# Fitting a Nanobody to a DUF4160 Protein

An arginine projected from a strand near the N-terminus of the target, a bacterial DUF4160 domain-containing protein, offering a partner both a positive charge and a long side chain to lie against. That strand, the loop before it and a helix near the C-terminus made up most of the site for a nanobody (VHH). All structures and binding effects described here were predicted by computation, and none was measured in a laboratory.

Target sequence: MPTVLRIGPYRFFFYSNENAEPAHIHIQREKMLAKFWLKPVALASSTRFAPEELRKLEQLVVENRDTFLEAWNGYFSS

Starting nanobody: QVQLQESGGGLVQAGGSLRLSCAASGYTGIFDNEGWYRQAPGKEREFVAAIFGNGFAIYADSVKGRFTISRDNAKNTVYLQMNSLKPEDTAVYYCAADREVGGYYIEYWGQGTQVTVSS

Predicted starting complex, target first:
């Protein structure tokens, strides 16, 4: 589950076995987990994040969408 | 013990170049991800660039076209070539690396190296 990048307390990463799914990004802070689709950006699932924090995460994903798509395509094409 | 040590920082004029190095010790394999982060005074640490184990690299928008990350596996060292430097690039630059061991994520950080870009 390689890290893509970190923003503040958040780790953005992929699971290595998910290349058959639509492009997405996982987010972790402590024991909190979220998954966002990238085409378009939308929450897929979450565990333990509060709704206000999920809105902040969505904004971060939107701001970094192109970087995450580049990472997705570069990681899974190899 | 895995340790990361940054080097190559310093004072440089705007428009100049610097090359940062991050040497790893205590582990000779390939990390899943290695990257550079920077922190200016009074600001949060921000992403600069990262390179995956397969060699693919990603960059923050603010440094695309100016900075290049690369790896020398024989030297167990990751580099950040910084060109066309701006005063806004002034920060402490930190090297970070990740590896997965037995299903667990392990994260390592260097101590940082100062880069100062004067106008």
């Amino acid at each position: 589950m390689p890290t893509v990048l970190r923003i503040g307390p958040y780790r953005f990463f992929f699971y290595s076995n998910e290349n058959a799914e639509p492009a997405h990004i996982h987010i972790q802070r402590e024991k909190m987990l979220a998954k966002f689709w990238l085409k378009p950006v939308a929450l897929a699932s979450s565990t333990r994040f509060a709704p206000e924090e999920l809105r902040k995460l969505e904004q971060l994903v939107v701001e970094n969408r192109d970087t995450f798509l580049e990472a997705w395509n570069g990681y899974f094409s190899s | 013990q895995v340790q990361l040590q940054e080097s190559g920082g310093g004072l440089v004029q705007a428009g100049g170049s610097l090359r940062l190095s991050c040497a790893a010790s205590g582990y000779t394999g390939i990390f899943d991800n290695e990257g550079w982060y920077r922190q200016a005074p009074g600001k949060e640490r921000e992403f600069v660039a990262a390179i995956f184990g397969n060699g693919f690299a990603i960059y923050a928008d603010s440094v695309k076209g100016r900075f290049t990350i690369s790896r020398d596996n024989a030297k167990n060292t990751v580099y950040l070539q910084m060109n066309s430097l701006k005063p806004e690039d002034t920060a402490v630059y930190y090297c970070a690396a990740d590896r997965e061991v037995g299903g667990y994520y392990i994260e390592y950080w260097g101590q940082g190296t100062q880069v100062t870009v004067s106008s």

Residues are numbered sequentially along each chain, without an antibody numbering scheme. In the starting model the arginine, target Arg6, formed salt bridges with binder Asp98 and Glu107, lay against binder Tyr37 and Trp109, and hydrogen-bonded to binder Tyr105. Of the nanobody's binding loops, CDR1 met the target's N-terminal loop, CDR2 covered the helix, and CDR3 reached the N-terminus and strands. Each candidate was made from the running best, initially this starting design, and compared with it. All substitutions were in the binder.

## The target's terminal loops

When glutamine was put in place of Asp32, contact with the target was predicted to weaken. The aspartate, in CDR1, had rested against target Pro2, whereas the candidate could not be placed reliably on the target. A longer, uncharged side chain may have suited this spot less well, but without a dependable structure the cause stayed open. Asp32 was retained.

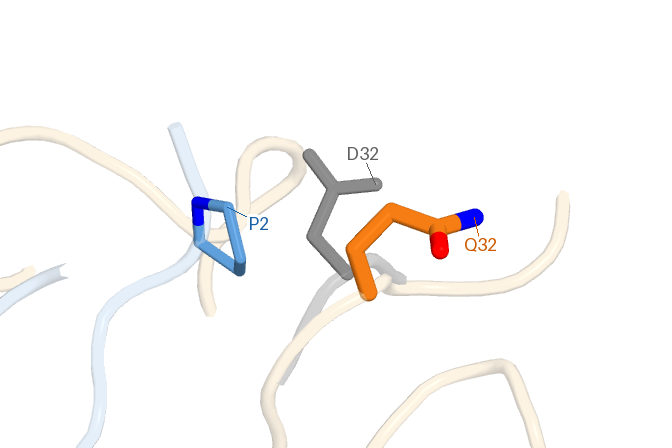
Glutamine (orange) in place of Asp32 (gray) beside target Pro2 (blue), with the candidate laid onto the earlier design's pose. These views use one predicted model apiece and draw its polar contacts as dashes; some don't hold up in repeat predictions, and the text doesn't count them.

Leucine in place of Asn54, in CDR2, was expected to weaken the complex. The asparagine had hydrogen-bonded to the backbone of target Gly74, near the end of the helix, and to target Ser78 beyond it. The candidate had no trustworthy binding arrangement and was dropped. Leucine is similar in size to asparagine, but its side chain cannot form hydrogen bonds, which plausibly explained the loss.

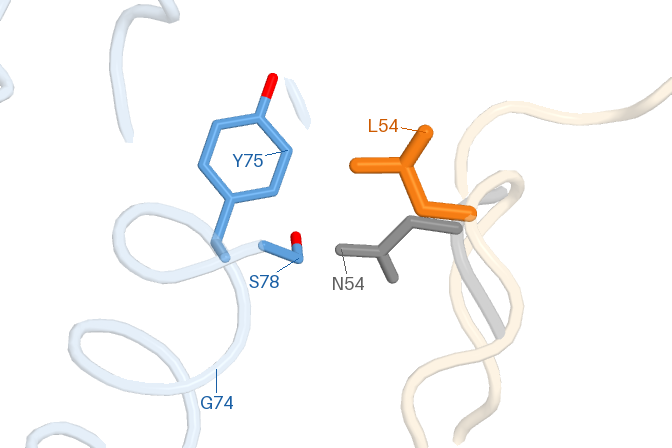
Leucine in place of Asn54, with target Gly74, Tyr75 and Ser78.

## The margins of CDR2 and CDR3

The candidate with phenylalanine in place of Tyr59 and arginine in place of Tyr104 outperformed the running best in predicted binding. Position 59, in CDR2, only grazed target Thr67 with either ring, and position 104, in CDR3, made no lasting contact before or after. The contacts did not explain the gain, and this comparison could not assign it to either substitution. Both were carried forward in the new running best.

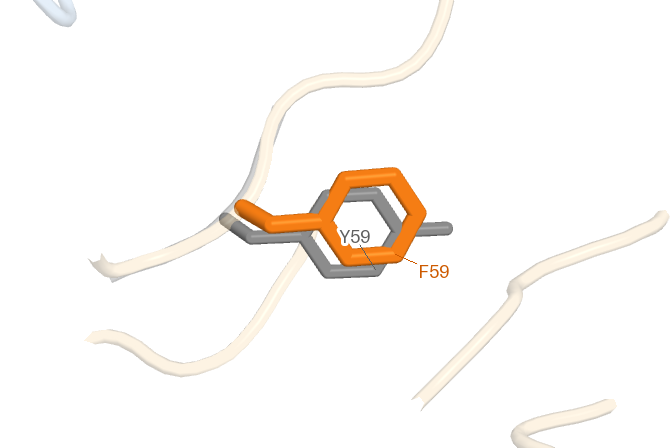
Phenylalanine in place of Tyr59, with no target residue near enough to be drawn.

With tryptophan in place of Tyr105, the modelled hold on the target weakened. Both rings lay against target Met1 and Arg11, so the larger one found no new partner from this CDR3 position. Elsewhere, binder Ile58 gained contact with target Thr67, while binder Asp32 left target Pro2. The added bulk may have shifted the nanobody's seating, and the tyrosine stayed.

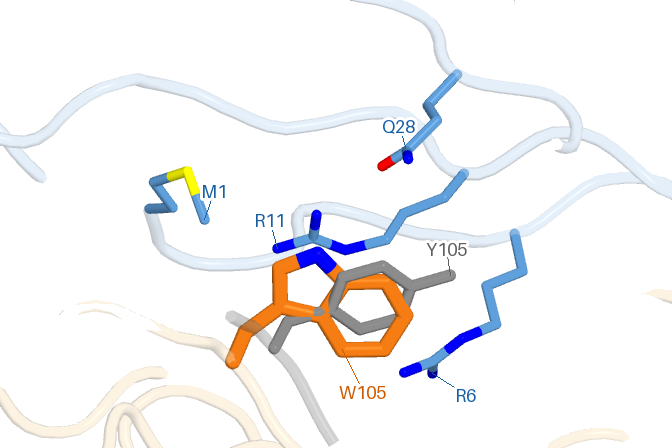
Tryptophan in place of Tyr105, with target Met1, Arg6, Arg11 and Gln28.

## The helix face and the surrounding binder loops

Glycine in place of Asn33, together with tyrosine in place of Phe56, was expected to loosen the complex. Asn33, in CDR1, had sat against target Thr3 and hydrogen-bonded to its backbone; glycine, lacking a side chain, scarcely reached it. At CDR2 position 56, tyrosine covered target Glu70 and Gly74 as phenylalanine had. Binder Asp32 also lost contact with target Pro2. The missing hydrogen bond was a likely cause, although the substitutions were not separated, and neither was kept.

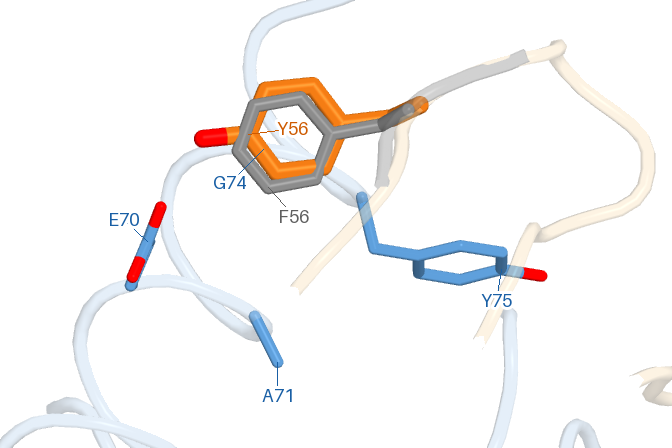
Tyrosine in place of Phe56, with target Glu70, Ala71, Gly74 and Tyr75.

The candidate with phenylalanine in place of Arg104 underperformed the running best in computed binding. Neither side chain engaged the target steadily, and a new contact between binder Ile58 and target Thr67 did not account for the decline. Since the original residue had been tyrosine, the result suggested that aromatic rings suited this part of CDR3 poorly. Arginine remained.

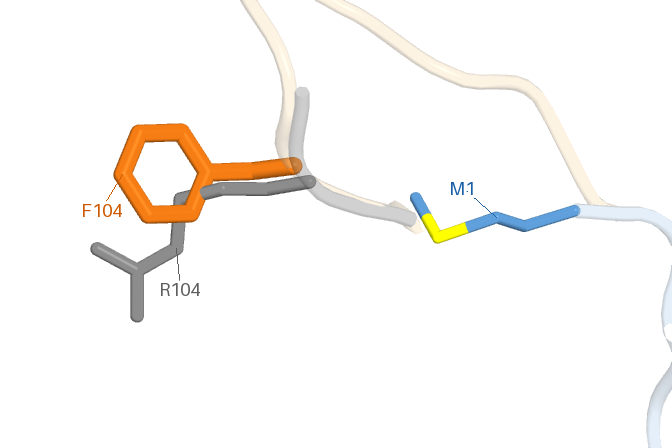
Phenylalanine in place of Arg104, with target Met1.

When isoleucine was put in place of Phe56, predicted binding weakened sharply. The phenylalanine had lain over target Glu70 and Gly74, but the candidate settled into no reliable pose and was discarded. Glycine leaves an open patch on a helix that a flat ring can cover. Isoleucine, though also hydrophobic, is shorter and branches near the backbone, so it probably could not cover the same surface.

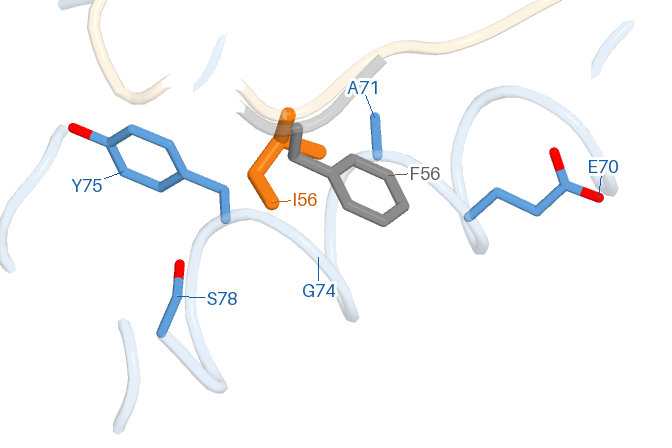
Isoleucine in place of Phe56, with target Glu70, Ala71, Gly74, Tyr75 and Ser78.

Tyrosine in place of Phe52, also in CDR2, was expected to weaken the complex greatly. Phenylalanine had nestled among target Pro2, Val4, Ala71 and Tyr75, a largely nonpolar pocket between the N-terminal segment and the helix. Tyrosine kept Pro2 but gave up the others, instead touching target Thr3 and hydrogen-bonding to its backbone. Binder Asp32 lost its contact with Pro2 as well. Burying a hydroxyl among nonpolar groups is costly, which probably redirected the ring, and the new bond evidently did not repay the lost packing. Phe52 stayed.

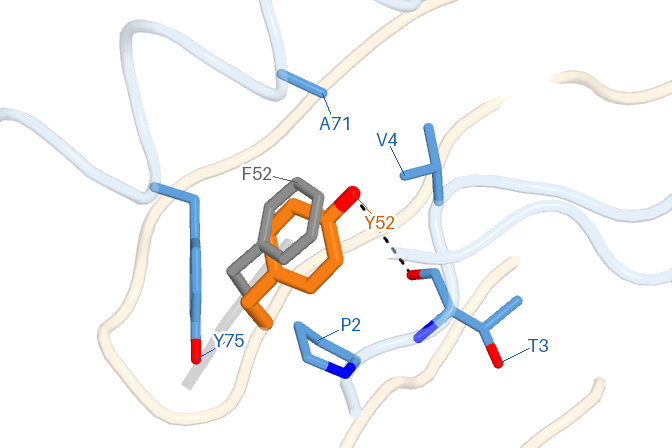
Tyrosine in place of Phe52, with target Pro2, Thr3, Val4, Ala71 and Tyr75.

## Around the target's N-terminal segment

The candidate with valine in place of Arg104 roughly matched the running best in predicted binding. Like arginine, valine had no persistent target partner. That a small, neutral residue served about as well implied that positive charge was not essential here. The running best kept its arginine.

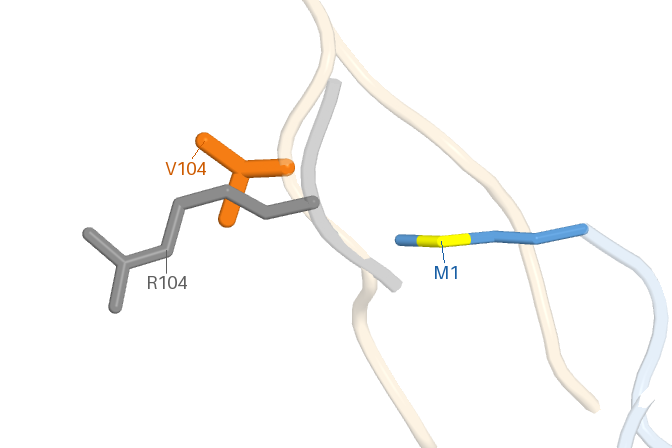
Valine in place of Arg104, with target Met1.

When threonine was put in place of Asn33, contact with the target was predicted to strengthen greatly. Threonine preserved both the packing against target Thr3 and the hydrogen bond to its backbone, while binder Glu100 gained packing against target Met1. So small a change in contacts did not fully explain so large a gain. Perhaps the compact, branched side chain made the same bond with less loss of freedom. This candidate became the running best.

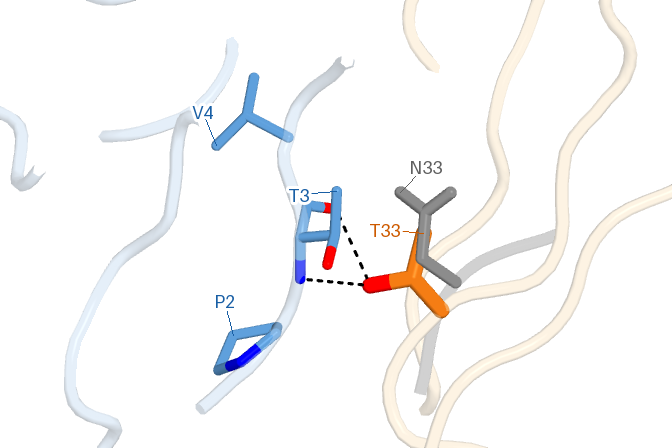
Threonine in place of Asn33, with target Pro2, Thr3 and Val4.

Methionine in place of Asp32, combined with tyrosine in place of Thr33, was expected to destabilize the complex severely. The earlier pair had touched target Pro2 and held the backbone of target Thr3; the new pair yielded no dependable model of binding. Larger side chains may have crowded the close approach of CDR1, but neither could be blamed alone. Both were set aside.

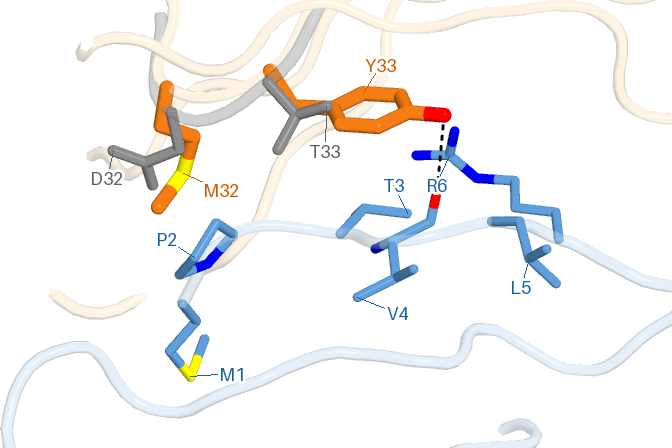
Methionine in place of Asp32 and tyrosine in place of Thr33, with target Met1 through Arg6.

The candidate with phenylalanine in place of Glu100 and tryptophan in place of Tyr105 fell short of the running best in modelled binding. In CDR3, phenylalanine touched target Met1 as glutamate had. Tryptophan kept target Arg11 and added Met1 and Phe13, but lacked the tyrosine's hydrogen bond to target Arg6.

The changes spread further. Binder Asp32 traded target Pro2 for a hydrogen bond to the Met1 backbone, binder Asn54 traded its bond to target Gly74 for packing against Tyr75, and binder Asp98 traded its bond to target Thr3 for a salt bridge with Arg11. The new contacts apparently did not offset those lost, and neither substitution was adopted.

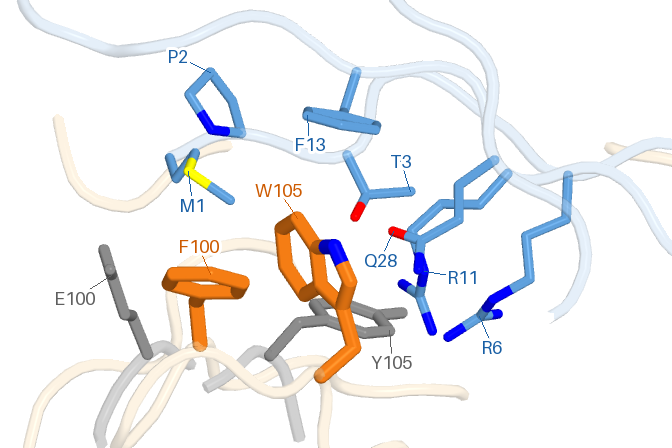
Phenylalanine in place of Glu100 and tryptophan in place of Tyr105, with target residues including Met1, Arg6, Arg11 and Phe13.

With asparagine in place of Phe52 and arginine in place of Glu100, predicted binding fell steeply. The old residues had occupied the nonpolar pocket and touched target Met1, respectively, while the candidate's position on the target was uncertain. A small amide would be expected to fill the pocket poorly, and a new positive charge might be unwelcome near the target's arginines. Their effects could not be separated, and the running best stood.

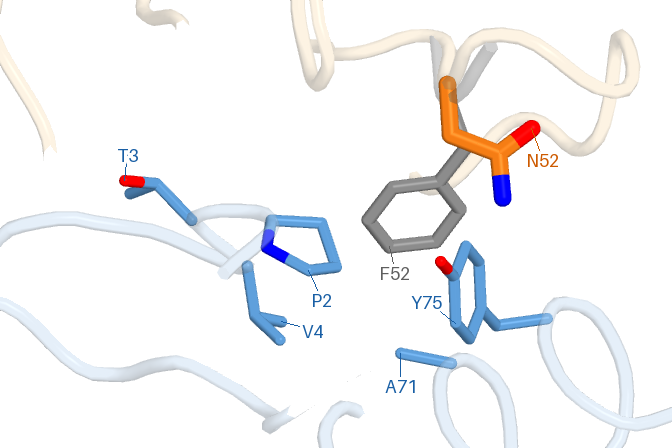
Asparagine in place of Phe52, laid onto the earlier design's pose, with target Pro2, Thr3, Val4, Ala71 and Tyr75.

## The outer edge of CDR2

Tyrosine in place of Phe59 was expected to leave the complex essentially unchanged. Phenylalanine had no stable target contact at this stage, and the restored tyrosine merely brushed target Thr67. This reversal suggested that the earlier gain from positions 59 and 104 owed more to replacing Tyr104. Phe59 remained in the running best.

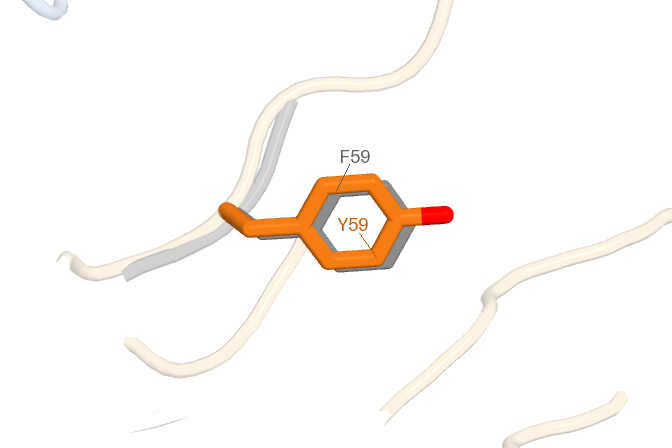
Tyrosine in place of Phe59, with no target residue close enough to appear.

## Beside the target's arginines

The candidate with aspartate in place of Glu107 trailed the running best in predicted binding. Both acids formed the salt bridge from CDR3 to target Arg6. Aspartate also lay against that arginine, and binder Tyr105 gained a hydrogen bond to target Thr3, so the contacts offered no clear reason for the decline. Glutamate, which was kept, may have reached the charge with better geometry through its extra methylene group.

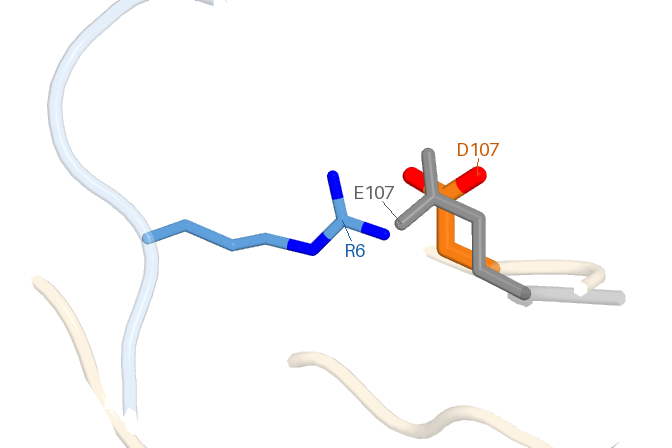
Aspartate in place of Glu107, with target Arg6.

When asparagine was put in place of Tyr105, contact with the target was predicted to strengthen. Asparagine still lay against target Arg11, although the hydrogen bond to target Arg6 disappeared. Elsewhere, binder Phe52 reached target Phe14, binder Asp98 settled against target Thr3, and binder Asn54 exchanged its bond to target Gly74 for packing against Tyr75. Binder Asp32 and Trp109 lost contact with target Pro2 and Arg6, respectively. A smaller residue may have let the nanobody seat better, consistent with the earlier setback from tryptophan. Asn105 joined the running best.

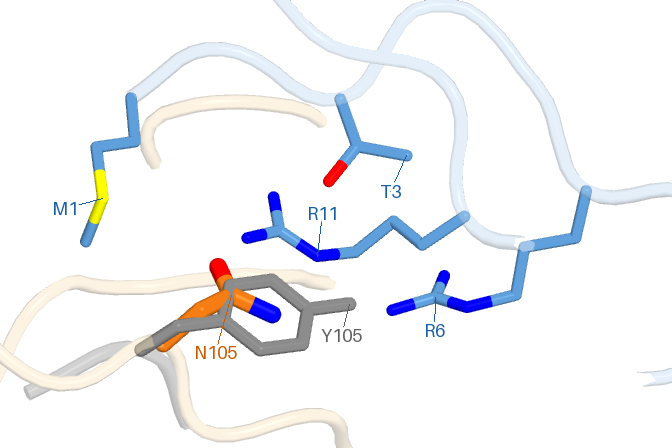
Asparagine in place of Tyr105, with target Met1, Thr3, Arg6 and Arg11.

Glutamate in place of Thr33 was expected to weaken the complex greatly. It touched target Pro2 and Thr3 and formed a salt bridge with target Arg6, but forfeited the hydrogen bond to the Thr3 backbone. Binder Asp32 regained target Pro2, binder Tyr37 gained a hydrogen bond to Arg6, and binder Asp98 paired with target Arg11. However, the recently gained packing of binder Phe52 against Phe14 and Asp98 against Thr3 vanished. The backbone bond and close fit seemed to matter more than added charge pairs, and threonine was retained.

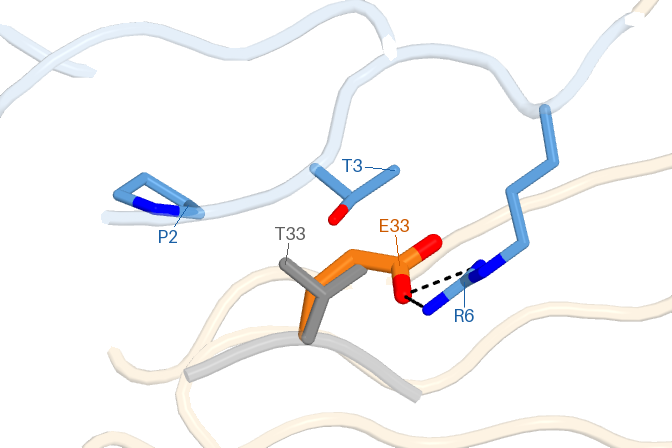
Glutamate in place of Thr33, with target Pro2, Thr3 and Arg6.

## The interface as a whole

The best design overall carried threonine in place of Asn33, phenylalanine in place of Tyr59, arginine in place of Tyr104 and asparagine in place of Tyr105. Its predicted binding was far better than that of the starting nanobody, and its interface was modelled with confidence.

Final nanobody: QVQLQESGGGLVQAGGSLRLSCAASGYTGIFDTEGWYRQAPGKEREFVAAIFGNGFAIFADSVKGRFTISRDNAKNTVYLQMNSLKPEDTAVYYCAADREVGGRNIEYWGQGTQVTVSS

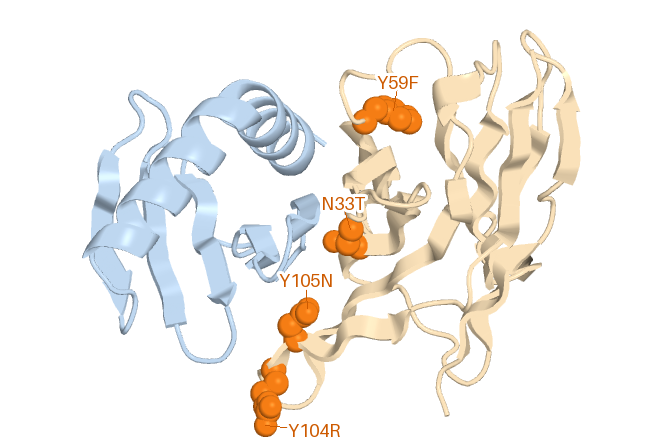
The whole final complex, with the target in pale blue, the binder in pale orange and the side chains that differ from the start as orange spheres.

The predictions favored a binder with a nonpolar center in CDR2. Phe52 filled the pocket formed by target Pro2, Val4, Phe14, Ala71 and Tyr75, and the flat ring of Phe56 covered target Glu70 and Gly74. Binder Ile58 and Phe47, never varied, extended this surface over target Val4, Ala71 and Leu5. At its edges, compact hydrogen-bonding residues were preferred: Thr33 bonded to the backbone of target Thr3, and Asn54, in the final model, to that of target Tyr75.

Around target Arg6, the favored design kept binder Tyr37 and the acids Asp98 and Glu107, with glutamate preferred to aspartate at 107. Binder Lys64, also unvaried, paired with target Glu70. Asparagine suited binder position 105 better than a large ring, aspartate suited 32 better than glutamine, and 59 accepted either phenylalanine or tyrosine.

The predictions argued against a polar group at binder position 52, leucine at 54, isoleucine at 56, aromatic bulk at 104 or 105, and residues at 33 that gave up the backbone hydrogen bond, even in exchange for a salt bridge.